# Swapping side chains in a minibinder for CysO

The target is the archaeal sulfur carrier protein CysO.

Target sequence: MVIVRLATPLRKFSGGKPEIKTEGSTVREVIDNIEAKSPGFADKILDDSDIKQFINIFHNNEDIRFQKGIDTEIKPDDVLSILPAVSGG

Starting 76-residue minibinder: GPKEDKKLLKLLDILLKVIEKDPKYWEKEYPVEVMFLKSLKPKSLKEKVNAMKSFVKFDPEYVEIAMKYYEKNIAQ

The predicted pose of the binder on its target:
């Protein structure tokens, strides 16, 4: 199971909770699994099949853009953090 | 400009003070915002201003909650 932490503006997709657990072996699979339970999530996160420019996703506190992007591999008990902010870093 | 930049830097200082007052609560209830704000500490002033401008725009609810806490529990 992957731990997914959502910033406050995204918490309607976690039932108002700061984090949820889901399955997935890539960032893409995790997004698809959240979308399946909470329709509309992918529309907030993705333009077509790529992550929106103002959405930051961190895998174990490192920006996935410096890893494999949406195809970044995820191990059990890893943490994803998702927030809408333009940080660049 | 410079006045707005100073306000954003002051806001970051306030939000960090809020976290430090009760770190267990803020880390549990707002882990993503805490991680993001703490990550700004070593950044340049320009980077802090740009990040805070974006943060206020896209996460205004957290800012409102944290400022309410600050005014009630810290601002003296």
């Amino acid at each position: 199971m992957v731990i997914v932490r959502l910033a406050t503006p995204l918490r309607k997709f976690s039932g108002g909770k700061p984090e949820i657990k889901t399955e997935g072996s890539t960032v893409r699979e995790v997004i698809d699994n959240i979308e399946a339970k909470s329709p509309g999530f992918a529309d907030k996160i993705l333009d077509d099949s790529d992550i929106k420019q103002f959405i930051n996703i961190f895998h174990n506190n490192e920006d996935i853009r410096f890893q494999k992007g949406i195809d970044t591999e995820i191990k059990p008990d890893d943490v994803l953090s998702i927030l809408p902010a333009v940080s660049g870093g | 400009g410079p006045k707005e930049d100073k306000k954003l830097l002051k806001l970051l200082d306030i939000l960090l003070k809020v976290i430090e007052k009760d770190p267990k609560y803020w880390e549990k209830e707002y882990p993503v915002e805490v991680m993001f704000l703490k990550s700004l500490k070593p950044k340049s002033l320009k980077e802090k201003v740009n990040a805070m401008k974006s943060f206020v725009k896209f996460d205004p609810e957290y800012v409102e909650i944290a400022m309410k806490y600050y005014e009630k529990n810290i601002a003296q």

All structures here are computed models, and every binding outcome is a prediction rather than a measurement.

## 1. D59→Y + V63→L

Binder loop residue D59 rested against target P9, while V63 had no lasting contact.

These swaps gave a stronger predicted binder, which became the reference, the best design so far. Y59 spread across target A7, P9, P84 and V86 and hydrogen-bonded to P84's backbone, though binder S54 lost a hydrogen bond. With L63 still out of contact, the likely explanation was that a ring suited this nonpolar patch better than a carboxylate.

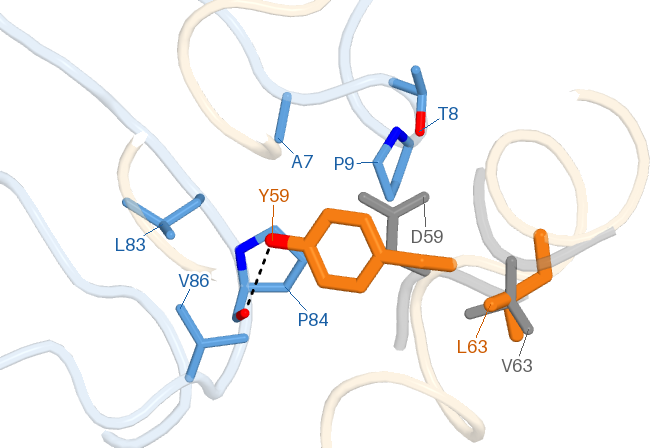
D59→Y + V63→L near target A7, P9, P84 and V86, with old side chains gray, new ones orange and the target blue. In every panel, a dashed line is a polar contact in that particular model; the text goes by what most predictions agree on, which may be fewer bonds.

## 2. S39→Y + A51→L

Binder S39 made no regular contact, and A51 grazed target S87.

The variant was expected to bind about as well as before, so the reference stood. L51 settled against S87 and Y39 found no partner. A greasy side chain probably had little to gain from a small polar serine.

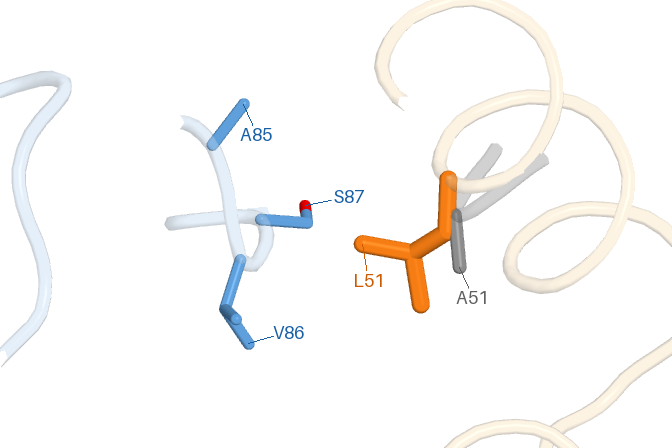
A51→L beside target A85, V86 and S87.

## 3. L40→A + E61→Y

Binder L40 lay outside the interface, and E61 brushed target T8.

The modelled complex was far weaker, with no reliable binding arrangement. Trimming L40 may have loosened the binder's own core, but the contacts did not explain the loss.

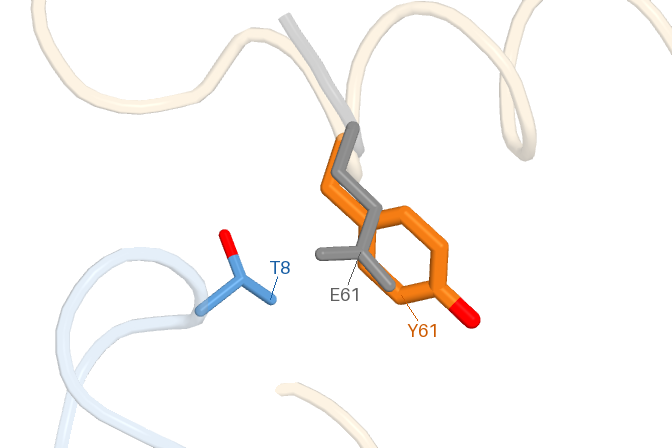
E61→Y near target T8, overlaid on the reference pose.

## 4. K28→F + V32→I + F58→A

Binder K28 skimmed target P18, V32 nestled among R5, L6, A7 and L83, and F58 leaned on P84.

The predicted consequence was a large loss, and the binder's placement became uncertain. Crowding at 32 or removing the ring at 58 could have contributed.

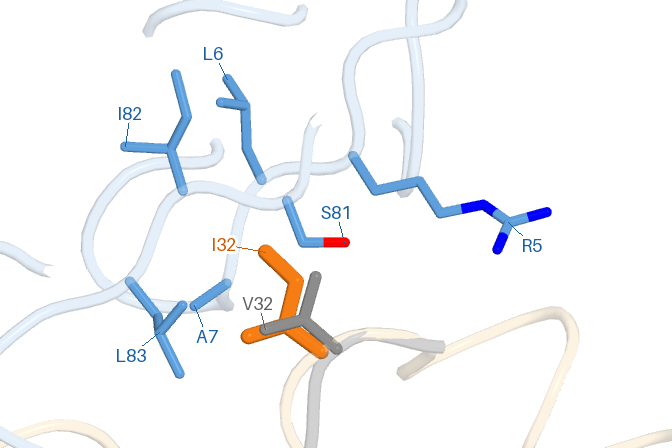
V32→I among target R5, L6, A7 and L83, overlaid on the reference pose.

## 5. D22→N + F36→W

Binder D22 had no steady partner, while F36, on helix 3, touched target V86.

Swapping these in strengthened predicted binding and made a new reference. W36 lay against target L83 and A85, and binder S54 regained its hydrogen bond to V86's backbone. N22 stayed out of contact, so a better aromatic fit at 36 seemed the likelier cause.

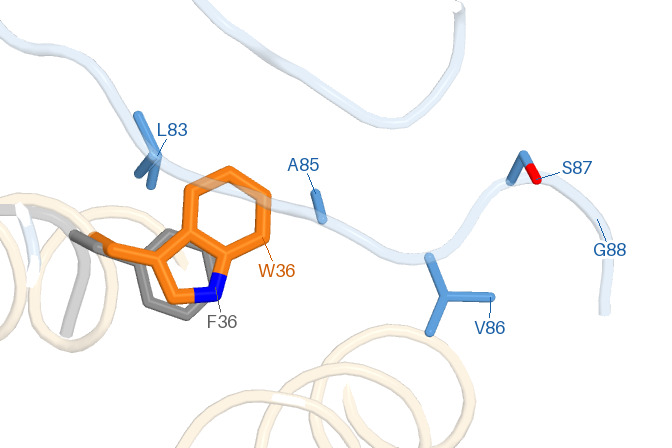
F36→W beside target L83, A85 and V86.

## 6. P31→K + W36→M + Y59→M

Binder P31 touched target R5 and P18, W36 covered L83 and A85, and Y59 spanned A7, P9 and P84.

This variant was expected to bind far less avidly and had no dependable pose. Three rings had become flexible chains, probably sacrificing shape fit, and methionine could not supply tyrosine's hydroxyl.

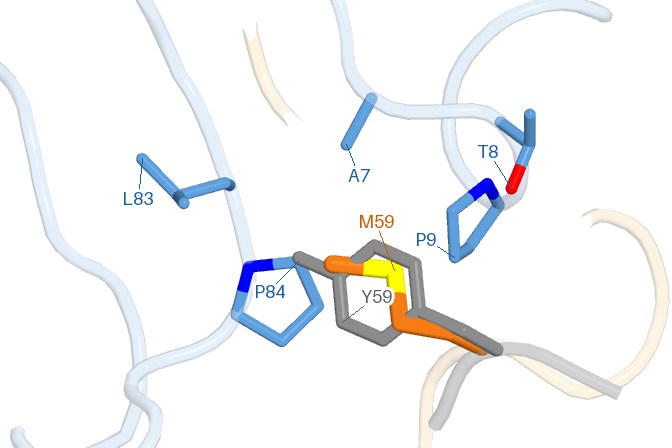
Y59→M near target A7, P9 and P84.

## 7. E29→I + M35→L + S54→M

Binder E29 made a backbone hydrogen bond to target R11, M35 met target F58, and S54 hydrogen-bonded to V86.

The computed complex was much less tight. I29 kept the backbone bond, but L35 moved to target N61, M54 touched V86 without a hydrogen bond, and binder E33 lost its salt bridge to R11. These losses plausibly added up.

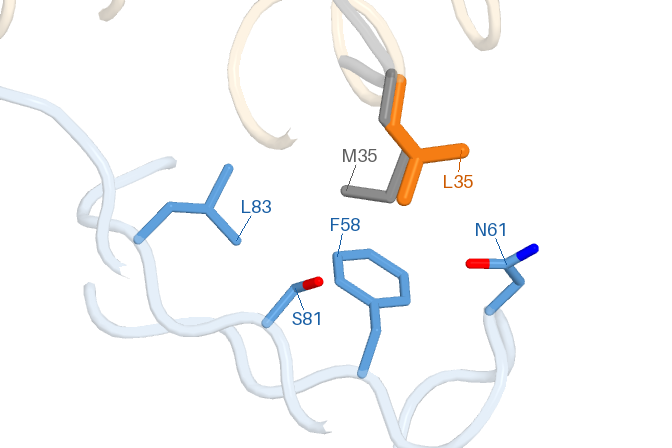
M35→L near target F58, N61 and L83.

## 8. Y30→E + E33→W + M35→L

Binder Y30 touched target T8, and M35 touched target F58. E33 sat against A7, hydrogen-bonded to T8's backbone and side chain, and paired with R11.

The prediction was a steep loss, with no trustworthy pose. Bulky, uncharged tryptophan could hardly reproduce that polar network, making it the leading suspect.

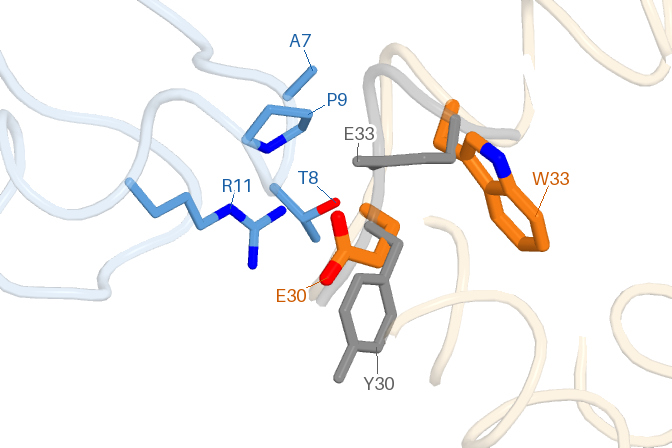
Y30→E + E33→W near target T8 and R11, overlaid on the reference pose.

## 9. S54→F + Y62→F

Binder S54 hydrogen-bonded to target V86, and Y62 grazed T8.

These swaps left predicted binding about equal, and the reference stayed. The new ring at 54 reached target F54, P84, A85 and V86, while F62 still grazed T8. However, the serine's bond disappeared and binder F58 lost target F54 and P84, suggesting a trade of contacts.

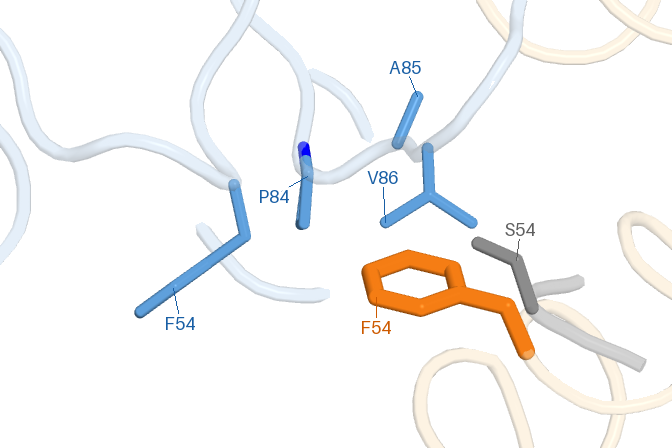
S54→F against target F54, P84, A85 and V86.

## 10. E33→D + W36→Y + S54→F

Binder E33 held target T8 and R11, W36 covered L83 and A85, and S54 bonded to V86.

This combination was expected to bind more avidly and became the reference. The shorter D33 preserved the polar network and also nestled against T8. Y36 kept tryptophan's partners, and binder F54 again displaced its neighbor F58. Binder V32 gained target S81, and M35 gained L83. Smaller side chains may have seated helix 3 more snugly, though no swap was isolated.

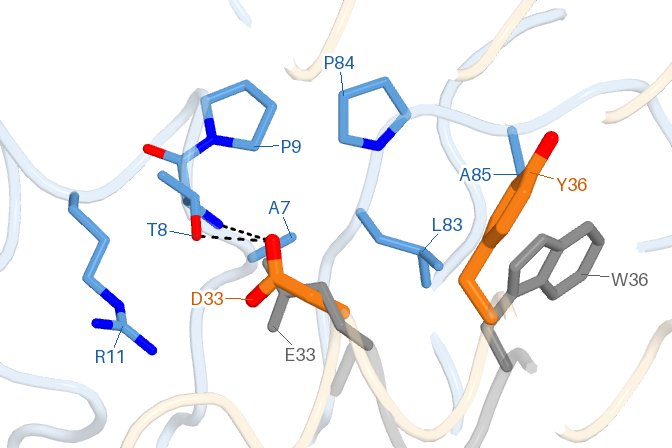
E33→D + W36→Y near target T8, R11, L83 and A85.

## 11. V32→I + F58→Y

Binder V32 fitted among target R5, L6, A7, S81 and L83, while binder F58 brushed P9.

The modelled complex was less tight than the reference. Both replacements kept the same partners, so the contacts offered no explanation. Isoleucine may have been too large for valine's niche.

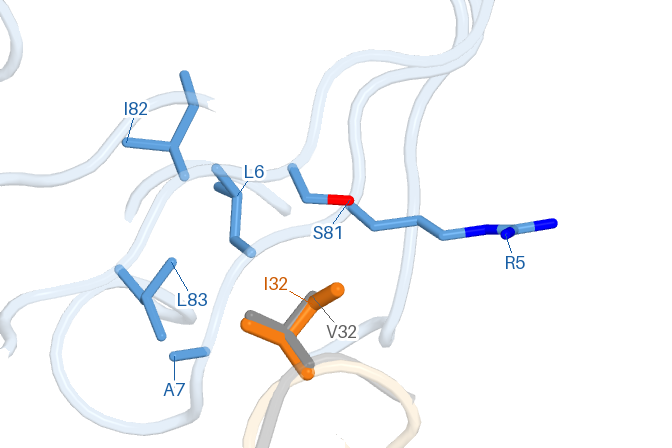
V32→I among target R5, L6, A7, S81 and L83.

## 12. E29→D + F54→D + F58→E

Binder E29 bonded to target R11 through its backbone, F54 covered target F54 and P84 through V86, and binder F58 skimmed P9.

The computed result was a loss. D29 kept its bond, but D54 retained only V86, and E58 merely grazed P9 and P84. Carboxylates, which are costly to take out of water, probably suited this nonpolar surface poorly.

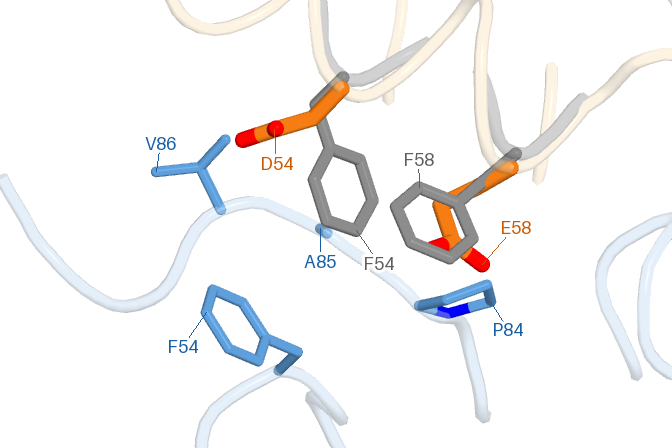
F54→D + F58→E near target F54, P84 and V86.

## 13. F54→L + Y59→V

The binder's rings at 54 and 59 both touched target P84, with Y59 also bonding to its backbone.

Replacing them gave a far weaker predicted binder that could not be placed reliably. Since even serine had worked at 54, losing tyrosine's reach and hydroxyl was the likelier problem.

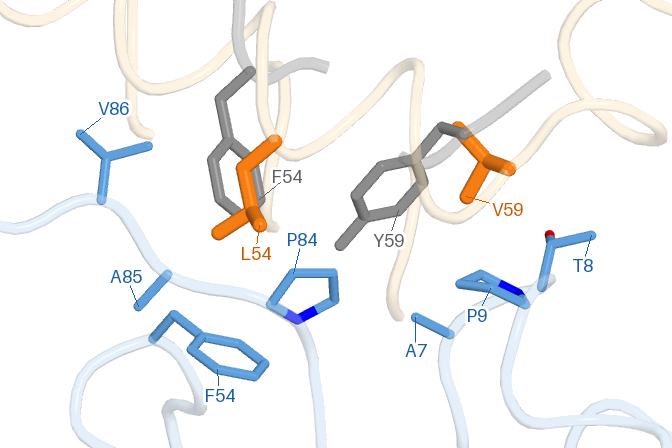
F54→L + Y59→V near target P9, F54 and P84.

## 14. E29→K + E61→L

Binder E29 made its backbone bond to target R11, and E61 lightly touched T8.

The variant was expected to bind much less avidly. K29 kept the bond, L61 lost contact, and binder D33's salt bridge to R11 broke. A positive charge near that arginine may have disturbed it, although E61→L could also have contributed.

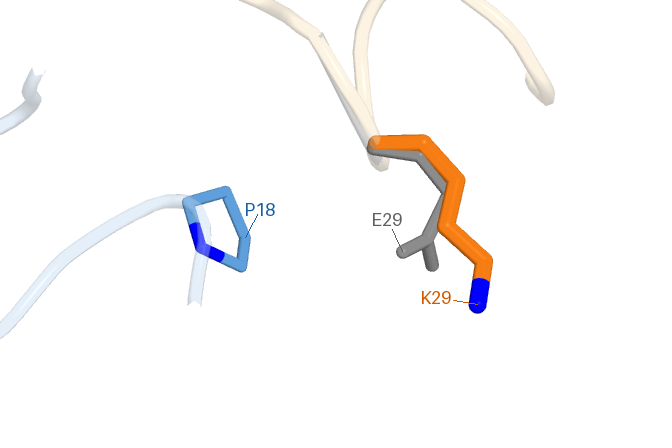
E29→K near target P18.

## 15. E29→Q + P31→N + Y59→L

Binder E29 bonded to target R11, P31 rested on R5 and P18, and Y59 held the patch around P84.

The predicted complex was far weaker and its geometry uncertain. Leucine probably could not replace tyrosine's flat ring and hydrogen bond, and losing proline's rigidity may have compounded that.

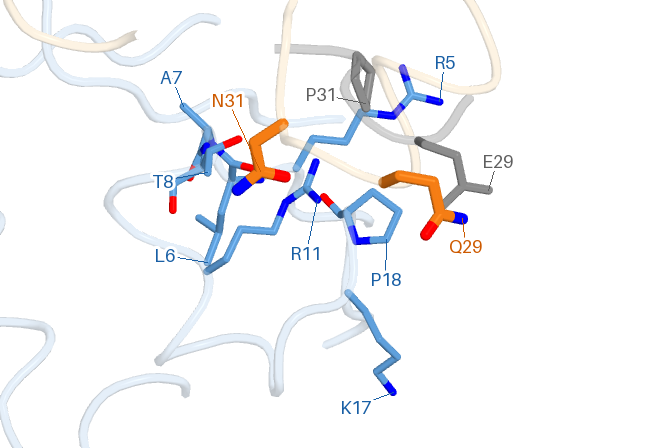
P31→N + E29→Q near target R5, R11 and P18, overlaid on the reference pose.

## 16. V32→R + Y59→I

Binder V32 filled the niche between target A7 and L83, and Y59 covered A7, P9 and P84.

The prediction was a large loss, without a credible pose. Arginine brought bulk and like charge beside target R5, and isoleucine removed the hydroxyl at 59. Either might have sufficed.

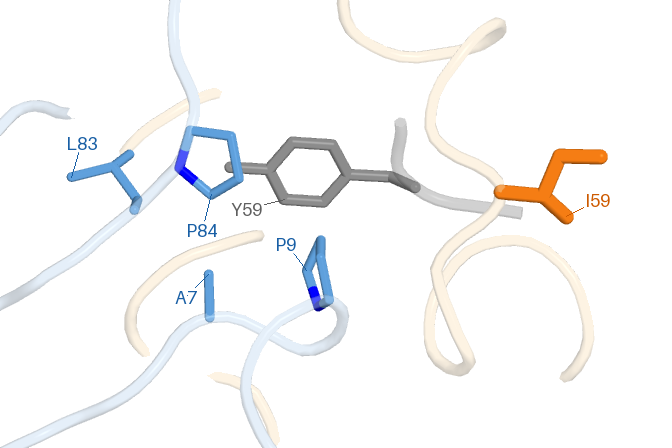
Y59→I near target A7, P9 and P84, overlaid on the reference pose.

## 17. E29→Y + F58→L

Binder E29 held target R11 through its backbone, and binder F58 grazed P9.

These swaps left predicted binding about unchanged, so the reference stood. Y29 kept the bond, L58 brushed P9 and P84, and binder Y36 gained a hydrogen bond to target V86's backbone. Apparently neither the acid at 29 nor the ring at 58 was essential.

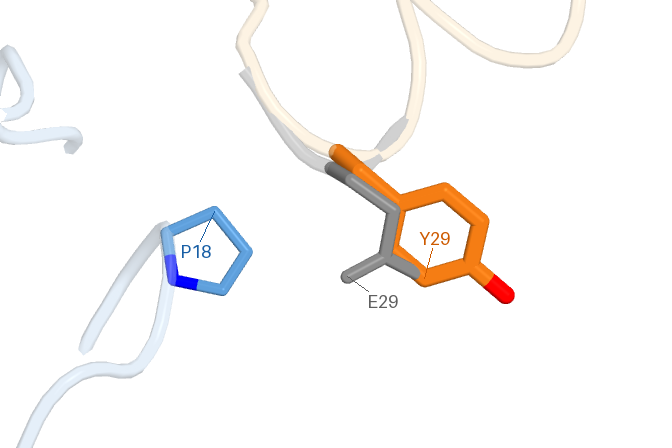
E29→Y near target P18.

## What CysO wants from a binder

Design 10 was the overall best, with a confidently modelled interface and far stronger predicted binding than the start. It carried D22→N + E33→D + F36→Y + S54→F + D59→Y + V63→L.

Final sequence: GPKEDKKLLKLLDILLKVIEKNPKYWEKEYPVDVMYLKSLKPKSLKEKVNAMKFFVKFYPEYLEIAMKYYEKNIAQ

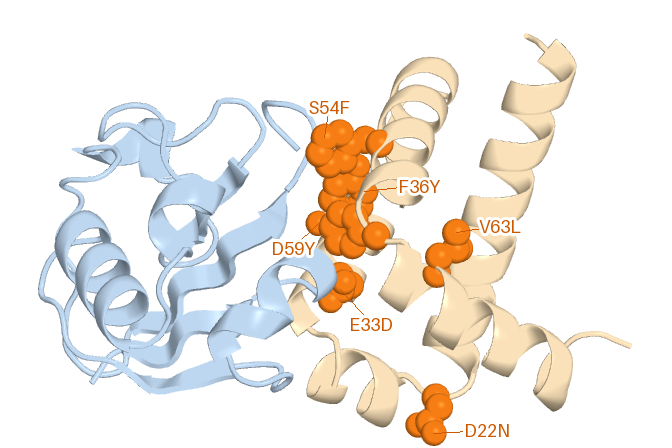
The whole final complex, with the target pale blue, the binder pale orange and changed side chains as orange spheres.

Because swaps came in groups, individual preferences remain inferences. The predictions favor a polar anchor flanked by nonpolar contacts. Binder position 33 wants an acid to engage target T8 and R11. Position 59 wants tyrosine, covering A7 and P9 while bonding to P84's backbone. Position 36 wants an aromatic over L83 and A85, while phenylalanine at 54 fits against target F54 and P84 through V86, though without a demonstrated benefit of its own.

The predictions also favor keeping the binder's compact P31 and V32 near target R5, and its flexible M35 against target F58 and L83. The changes to avoid, all seen in weaker predicted binders, are aliphatic replacements at 59, extra bulk at 32 or 33, acids at 54 and 58, hydrophobic replacements for E61, and anything that breaks the salt bridge to target R11.